The starting design is an antibody Fv that sits against a mostly helical face of RelE, an mRNA interferase toxin from Escherichia coli.

Target sequence: MAYFLDFDERALKEWRKLGSTVREQLKKKLVEVLESPRIEANKLRGMPDCYKIKLRSSGYRLVYQVIDEKVVVFVISVGKRERSEVYSEAVKRIL

Starting design: VH: QVQLVQSGAEVKKPGSSVKVSCKASGYNLKKHPTHWVRQAPGQGLEWMGEIFALLRLTDYNQRFKGRVTITADESTSTAYMELSSLRSEDTAVYYCARTDPNYGYVIAIWGQGTLVTVSS VL: DIVMTQTPLSLSVTPGQPASISCRSSQSLLSVDGKNQLHWYLQKPGQSPQLLIYEASNRFSGVPDRFSGSGSGTDFTLKISRVEAEDVGVYYCMQSGGAPPTFGQGTKLEIK

Here is the predicted structure of the unmutated complex.
């Protein structure tokens, strides 16, 4: 059973600022994630049930939380790979 | 064969709405974003928005300030663009289009266009 | 919005002669992987736009090699080495590096 996609309000604003090509690339990855969202290689340490999508071609990252009881992949933050920016925002938004 | 076929030309009065259809064949509409682009007579191209039905995502050009609604009907393989509160400057040819991941995820496949004329 | 500025807006070319169209963006279109998110379309009279060049320099399937694209960052050029009658139409650059995607105002190519 595929998961539903949902966004934190702040993550949705970040999503809408993404260039068209980056958004297309992330959508392609999200299709795969919704079928099987718990990809251990992409799990974030110190953030329960949180995972990343990386776009090496553009340096963008998307952080999501898997919420099994709602069958939802919840996008927490989206941004360029700055050393801590996308991940530090995701930590703030979980708490 | 991948193809997008649009509904026929329409004449509308100011203040009304128009809903243009775009039937996809040769691929699964649900699994590809459908884009909408318009072109006023003798003018350039303006992106209006997109829908990715599988992800339940829509994205709009803010210049239309919520006058545009883009939907899809997966059972008929048809996308729709509705533009409300029509003005004379909305007179344009409206295109639906699809991107191609083999060519940089750029818009590559276009419908034939639908002329919408807004006049009193 | 990223503003795309084309020059010239109109060209009249003798068949067999070269043509060159410039496109400038208000922001860099270069992504971290070295690819420019700048694309070129041709709209022939009475037709829908058709893709010519993607990512600044790559020809789309079936596009003749007399068409070439170059440039990086904010400054891009489409060249036609020898213009033919079938090349008549309006040429648009388009960027997919920002949101929303935006087009140049177009360059109309005519045969003298």
């Amino acid at each position: 059973m595929a998961y539903f996609l949902d966004f934190d309000e702040r993550a949705l604003k970040e999503w809408r600022k993404l260039g068209s090509t980056v958004r297309e690339q992330l959508k392609k990855k999200l299709v795969e994630v919704l079928e099987s969202p718990r990809i251990e290689a992409n799990k974030l340490r110190g953030m329960p049930d949180c995972y990343k999508i990386k776009l090496r071609s553009s340096g963008y990252r998307l952080v999501y939380q898997v919420i099994d009881e709602k069958v939802v992949v919840f996008v927490i933050s989206v941004g360029k790979r700055e050393r801590s920016e996308v991940y530090s925002e995701a930590v703030k938004r979980i708490l | 064969q991948v193809q997008l076929v649009q509904s026929g030309a329409e004449v509308k009065k100011p203040g009304s709405s128009v809903k243009v259809s775009c039937k996809a064949s040769g691929y699964n509409l649900k699994k590809h974003p459908t884009h909408w682009v318009r072109q006023a007579p003798g003018q350039g191209l303006e992106w209006m928005g997109e829908i990715f039905a599988l992800l339940r995502l829509t994205d709009y050009n803010q210049r239309f300030k919520g006058r545009v609604t883009i939907t899809a009907d997966e059972s008929t393989s048809t996308a729709y663009m509705e533009l409300s509160s029509l003005r004379s400057e909305d007179t344009a040819v409206y295109y639906c289009a699809r991107t191609d991941p083999n060519y940089g995820y750029v818009i590559a496949i276009w419908g034939q266009g639908t002329l919408v004329t807004v006049s009193s | 919005d990223i503003v795309m500025t084309q020059t010239p807006l109109s060209l009249s070319v003798t068949p067999g002669q070269p043509a060159s169209i410039s496109c400038r963006s208000s922001q860099s279109l270069l992504s971290v992987d070295g690819k420019n998110q700048l694309h070129w379309y041709l709209q022939k009279p009475g037709q829908s736009p058709q893709l010519l060049i993607y990512e600044a320099s790559n020809r789309f399937s079936g596009v003749p090699d007399r068409f070439s694209g170059s440039g990086s960052g904010t400054d891009f050029t489409l060249k036609i080495s020898r213009v033919e009658a079938e090349d008549v139409g309006v040429y648009y650059c388009m960027q997919s590096g920002g949101a929303p995607p935006t087009f140049g105002q177009g360059t109309k190519l005519e045969i003298k």

Numbering runs sequentially along each chain, with binder residues marked VH or VL. In CDR-H2, VH Phe52, Leu54 and Leu55 gather around target Val31, while VH Glu50 pairs with target Arg23 and Lys27. VL Gln37, Ser96 and Gly98 hold target Ser20 and Thr21, at the start of a helix, through hydrogen bonds.

All structures and effects of edits are computational predictions, not measurements. Each variant is compared with its parent, the best design up to that point.

## Variant 1

What does VH Phe52Tyr/Thr99Val with VL Ser96Asp do? Predicted affinity falls sharply. In the parent, VH Phe52 rests against target Lys27 and Val31, VH Thr99 hydrogen-bonds to target Glu24, and VL Ser96 bonds to target Ser20 and Thr21. The variant cannot be placed reliably, so its contacts cannot show which edit is responsible.

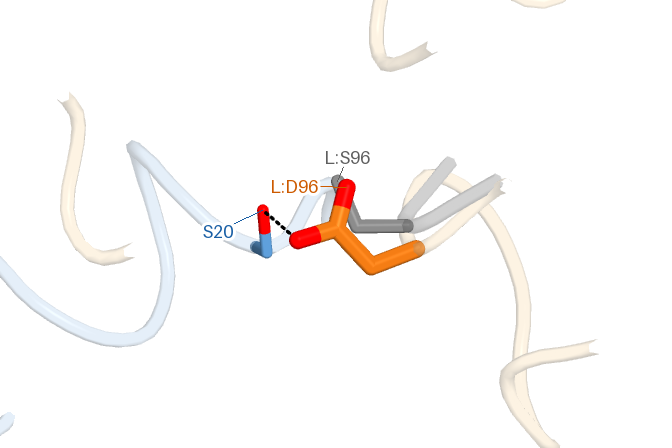
VL Ser96Asp near target Ser20, with the old binder laid onto the new pose (old side chain gray, new orange, target blue). Dashes in these pictures mark polar contacts in a single prediction; the text goes by what most predictions agree on, which may be fewer bonds.

## Variant 2

How does VH Phe52Tyr fare alongside VL Gln37Lys/Gly98Gln? The combination is computed to be unfavorable. VH Tyr52 keeps the phenylalanine's contacts, but the pose shifts, and VL positions 37 and 98 lose their hydrogen bonds to target Thr21 and Ser20, respectively. New contacts from VL Ser31 and Val32 to target Thr21 apparently fail to compensate.

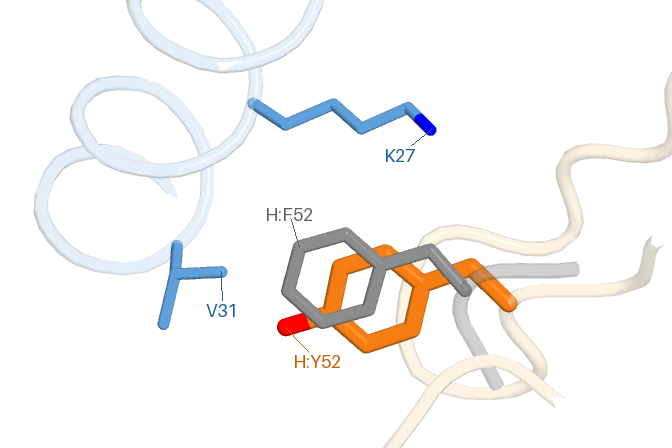
VH Phe52Tyr with target Lys27 and Val31.

## Variant 3

What about VL Ser96Asp alone? The predicted effect is strongly negative. A small, neutral residue bonded to target Ser20 and Thr21 becomes a charged one, and no dependable pose emerges. With these neighboring binder residues, the carboxylate may be hard to accommodate.

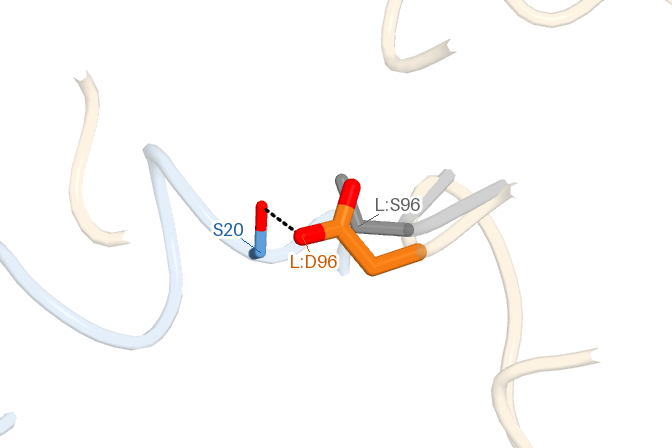
VL Ser96Asp near target Ser20, with the old binder overlaid on the new pose.

## Variant 4

What follows from VH Leu54Ala/Thr99Val with VL Ser96Asp/Gly98Gln? Predicted affinity rises, and this becomes the parent. VL Asp96 loses serine's bonds to target Thr21 but engages Ser20 through backbone and side chain. VL Gln98 trades a backbone bond to target Ser20 for packing against Lys17. The VH edits give up most contact with target Val31 at position 54 and the bond to target Glu24 at position 99, while VH Asp59 gains a salt bridge to target Arg16.

Aspartate generally suits the start of a helix, yet this edit was strongly unfavorable alone. Its effect evidently depends on the accompanying edits, though which one matters is unresolved.

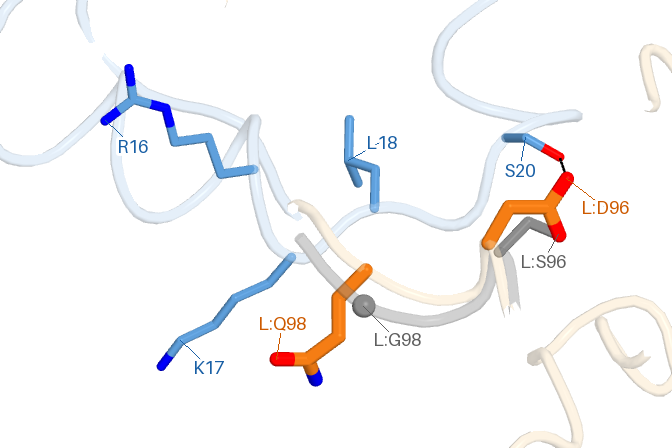
VL Ser96Asp/Gly98Gln with target Arg16, Lys17, Leu18 and Ser20, with the old binder overlaid on the new pose.

## Variant 5

How does VH Leu55Glu/Tyr105Gln with VL Gly97Ser compare? It is computed to be highly unfavorable. VH Leu55 lay among target Leu5, Leu30, Val31 and Leu34, whereas glutamate makes no lasting contact, probably because charge suits that hydrophobic patch poorly. In a different pose, VH Gln105 leaves target Thr21 and Glu24 for Lys28, Val31 and Glu32, and VL Ser97 loses the backbone bond to target Gly19.

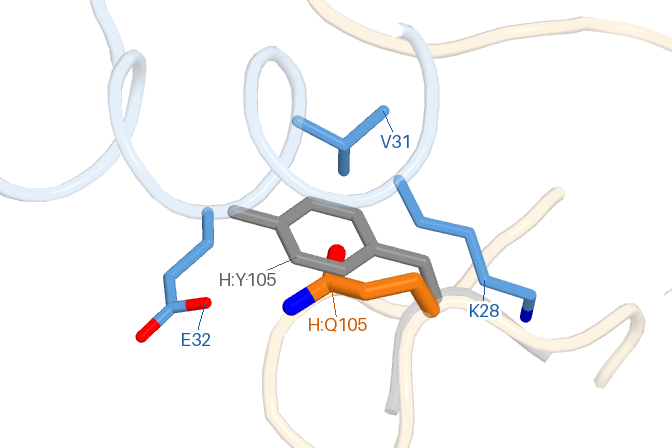
VH Tyr105Gln with target Lys28, Val31 and Glu32, with the old binder overlaid on the new pose.

## Variant 6

And VH Leu55Tyr by itself? Predicted affinity falls steeply. No reliable pose replaces leucine's fit in the hydrophobic patch. Tyrosine may be too bulky or too polar for a site that accommodates a branched aliphatic side chain.

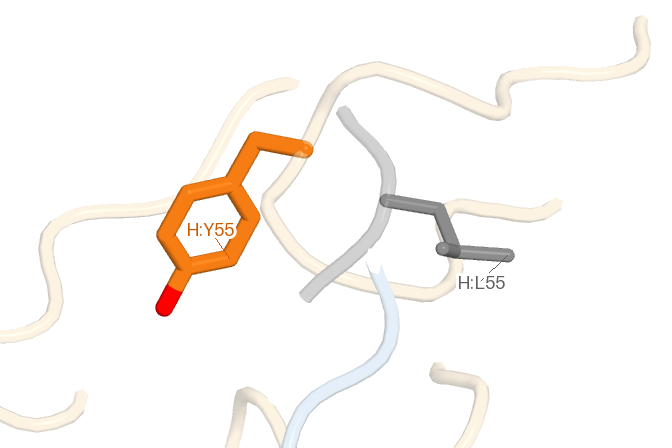
VH Leu55Tyr, with the old binder overlaid on the new pose and no target residue near enough to draw.

## Variant 7

What comes of VH Pro33Asp with VL Asp33Asn/Gln37Lys/Asp96Ser? Predicted affinity is about the same, so the parent stays. As the pose shifts, VH Asp33 gains a salt bridge to target Lys27 but sits near the like-charged Glu24, and VH Glu50 loses its own bridge to that lysine. VL positions 37 and 96 both loosen their hold on target Ser20. Gains and losses may cancel.

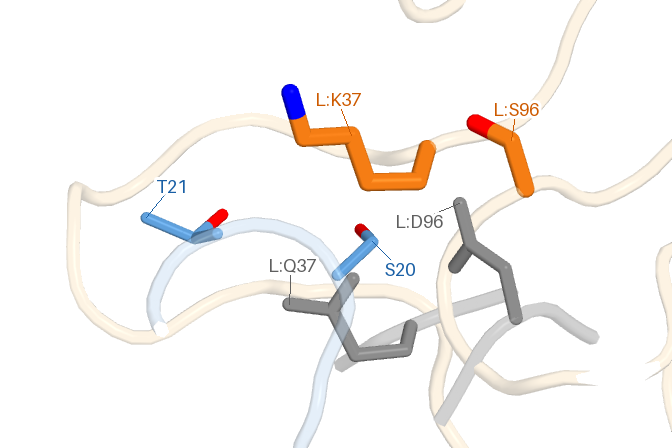
VL Gln37Lys/Asp96Ser with target Ser20 and Thr21.

## Variant 8

What is the effect of VL Asn36Tyr/Gln37Lys/Pro101Ile? It is computed to be roughly neutral, and the edits are not kept. VL Lys37 hydrogen-bonds to both target Ser20 and Thr21, where glutamine bonded only to Ser20. VL positions 36 and 101 lack persistent target contacts before and after. The extra bond brings no evident benefit in this combination.

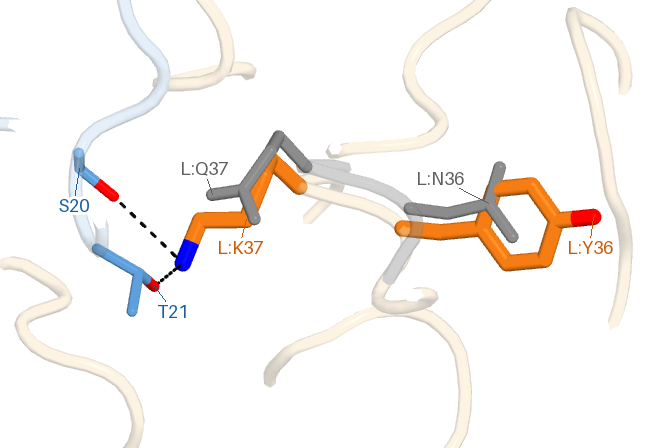
VL Asn36Tyr/Gln37Lys with target Ser20 and Thr21.

## Variant 9

How does VH Lys31Tyr with VL Gln37Lys/Gly97Ala fare? The predicted effect is strongly positive, and all three edits carry forward. VH Tyr31 lies against target Val31, where lysine had no stable contact, plausibly extending the hydrophobic cover. VL Lys37 again bonds to target Ser20 and Thr21. VL Ala97 keeps the backbone bond to target Gly19 and may stiffen its loop. No edit is isolated, though the same lysine bonds appeared in variant 8 without a gain.

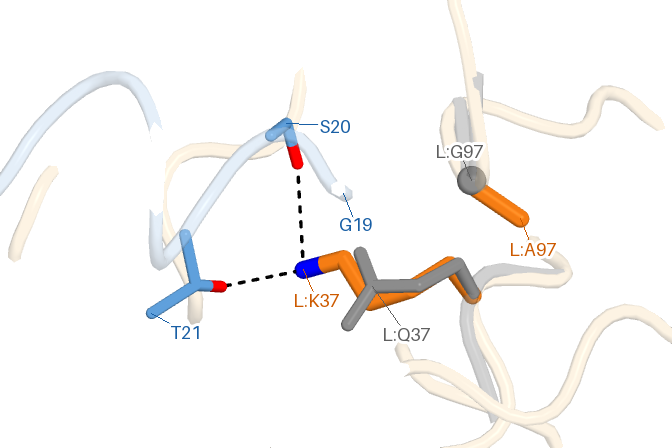
VL Gln37Lys/Gly97Ala with target Gly19, Ser20 and Thr21.

## Variant 10

What does VL Val32Met do? Predicted affinity holds about level, leaving the parent in place. Methionine retains valine's contact with target Tyr60 and adds packing and a backbone hydrogen bond at target Lys80. The contacts do not explain why these additions yield no gain.

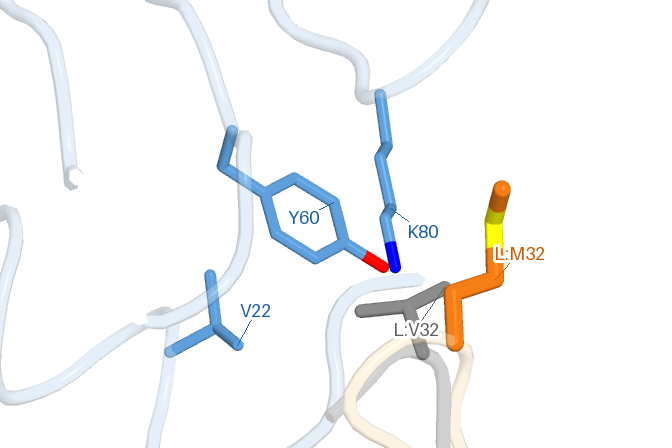
VL Val32Met with target Val22, Tyr60 and Lys80.

## Variant 11

What about VH Pro33Ser? It is computed to be slightly favorable and joins the parent. Proline only grazed target Glu24 and Lys27, while serine hydrogen-bonds to both. A hydroxyl can both donate and accept, which probably suits a spot between opposite charges.

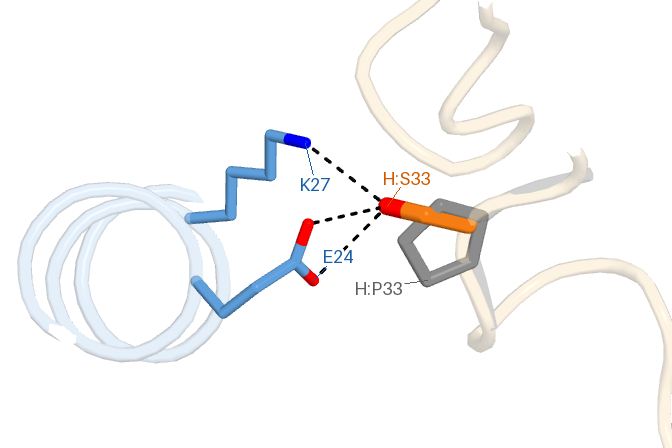
VH Pro33Ser with target Glu24 and Lys27.

## Variant 12

How does VL Val32Leu compare? The predicted effect is negligible, and valine stays. In this parent valine already reaches target Tyr60 and Lys80, and leucine does the same. Together with the methionine result, this suggests tolerance for nonpolar side chains of several sizes.

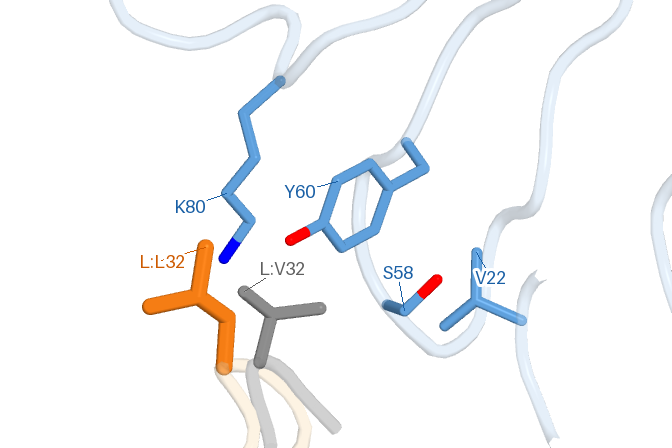
VL Val32Leu with target Val22, Ser58, Tyr60 and Lys80.

## Variant 13

What follows from VH Lys30Arg/Pro101Ser with VL Ser31Asp/Asn36Tyr? Predicted affinity hardly moves, and the parent is retained. VH Arg30 newly touches target Met1, and VL Asp31 turns a glancing contact with target Gly19 into a hydrogen bond to its backbone. However, VL Lys37 loses its bond to target Ser20, perhaps offsetting these. VH Ser101 and VL Tyr36, like their predecessors, find no consistent partner.

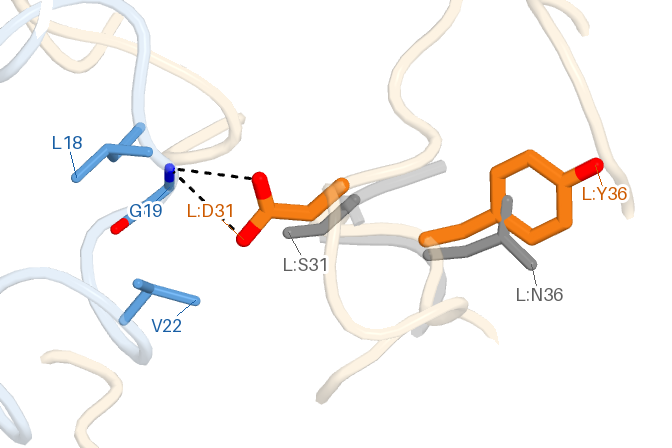
VL Ser31Asp/Asn36Tyr with target Leu18, Gly19 and Val22.

## Variant 14

What comes of VH Tyr31Met/Glu50Tyr/Arg56Val with VL Asp33Tyr? The set is computed to be very unfavorable. The replaced VH residues supplied packing against target Val31, a salt bridge to Lys27 and packing against Phe4, respectively, while VL Asp33 only brushed the target. Disturbing several contacts at once could explain the result, but the new pose is too uncertain to tell.

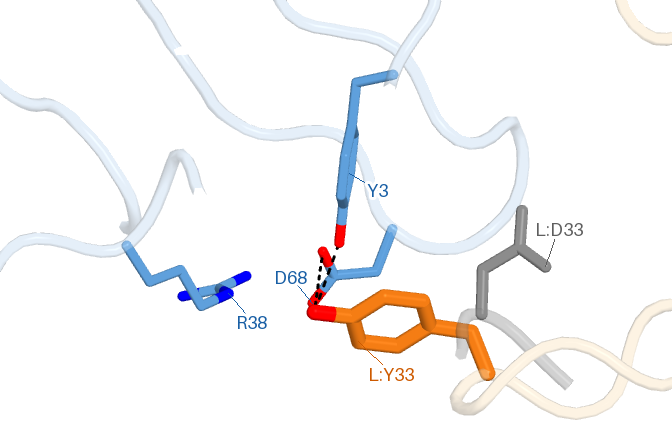
VL Asp33Tyr with target Tyr3, Arg38 and Asp68, with the old binder overlaid on the new pose.

## Variant 15

What is the effect of VH Ser33Asp with VL Asp96Ser/Ala97Gly/Gln98His? Predicted affinity falls, so the parent stands. VH Asp33 bridges to target Lys27 but puts a negative charge beside Glu24, where serine bonded to both. In CDR-L3, VL Ser96 keeps only a backbone bond to target Ser20, VL Gly97 loses the bond to target Gly19, and VL His98 leaves target Lys17. VH Tyr31 also comes off target Val31, so the cost may be spread over both chains.

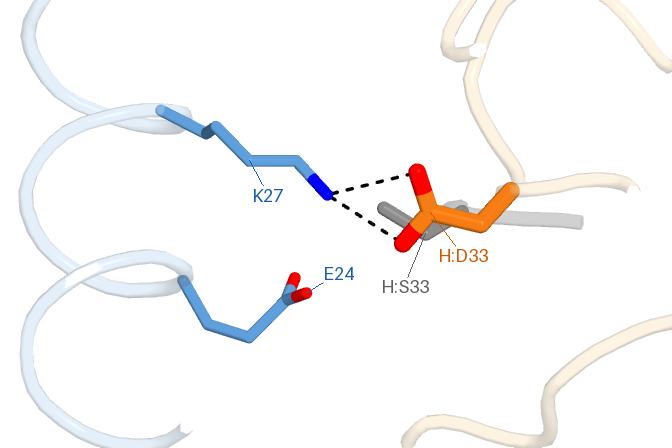
VH Ser33Asp with target Glu24 and Lys27.

## What the predictions favor

The best design is variant 11, with a confidently modelled interface and predicted affinity far above the start. It carries VH Lys31Tyr/Pro33Ser/Leu54Ala/Thr99Val and VL Gln37Lys/Ser96Asp/Gly97Ala/Gly98Gln.

Final design: VH: QVQLVQSGAEVKKPGSSVKVSCKASGYNLKYHSTHWVRQAPGQGLEWMGEIFAALRLTDYNQRFKGRVTITADESTSTAYMELSSLRSEDTAVYYCARVDPNYGYVIAIWGQGTLVTVSS VL: DIVMTQTPLSLSVTPGQPASISCRSSQSLLSVDGKNKLHWYLQKPGQSPQLLIYEASNRFSGVPDRFSGSGSGTDFTLKISRVEAEDVGVYYCMQDAQAPPTFGQGTKLEIK

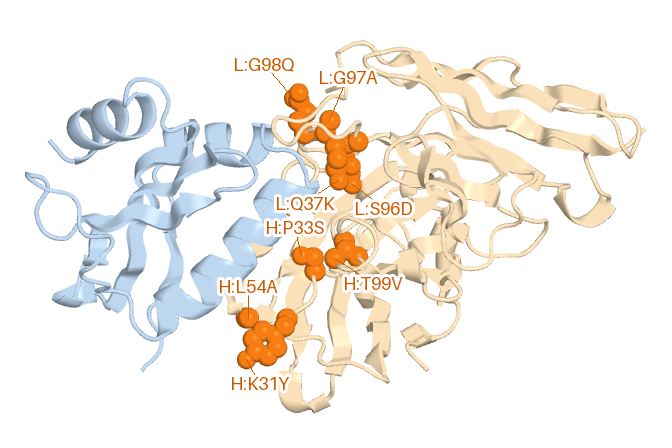
The whole final complex, with the target pale blue, the binder pale orange and side chains that differ from the start as orange spheres.

The predictions favor hydrophobic cover around target Val31, with leucine at VH 55 and aromatic rings at VH 31 and 52. Between target Glu24 and Lys27, they slightly prefer a small, neutral hydroxyl at VH 33, with VH Glu50 supplying a salt bridge to the lysine. Along target Lys17 to Thr21, they favor VL Lys37, Asp96, Ala97 and Gln98 as a group, combining polar side chains with backbone hydrogen bonds.

They argue against tyrosine, and probably charge, at VH 55, against introducing VL Asp96 alone into the starting design, and against replacing several established contact residues together. Larger nonpolar side chains at VL 32 bring no predicted benefit, even when they add contacts.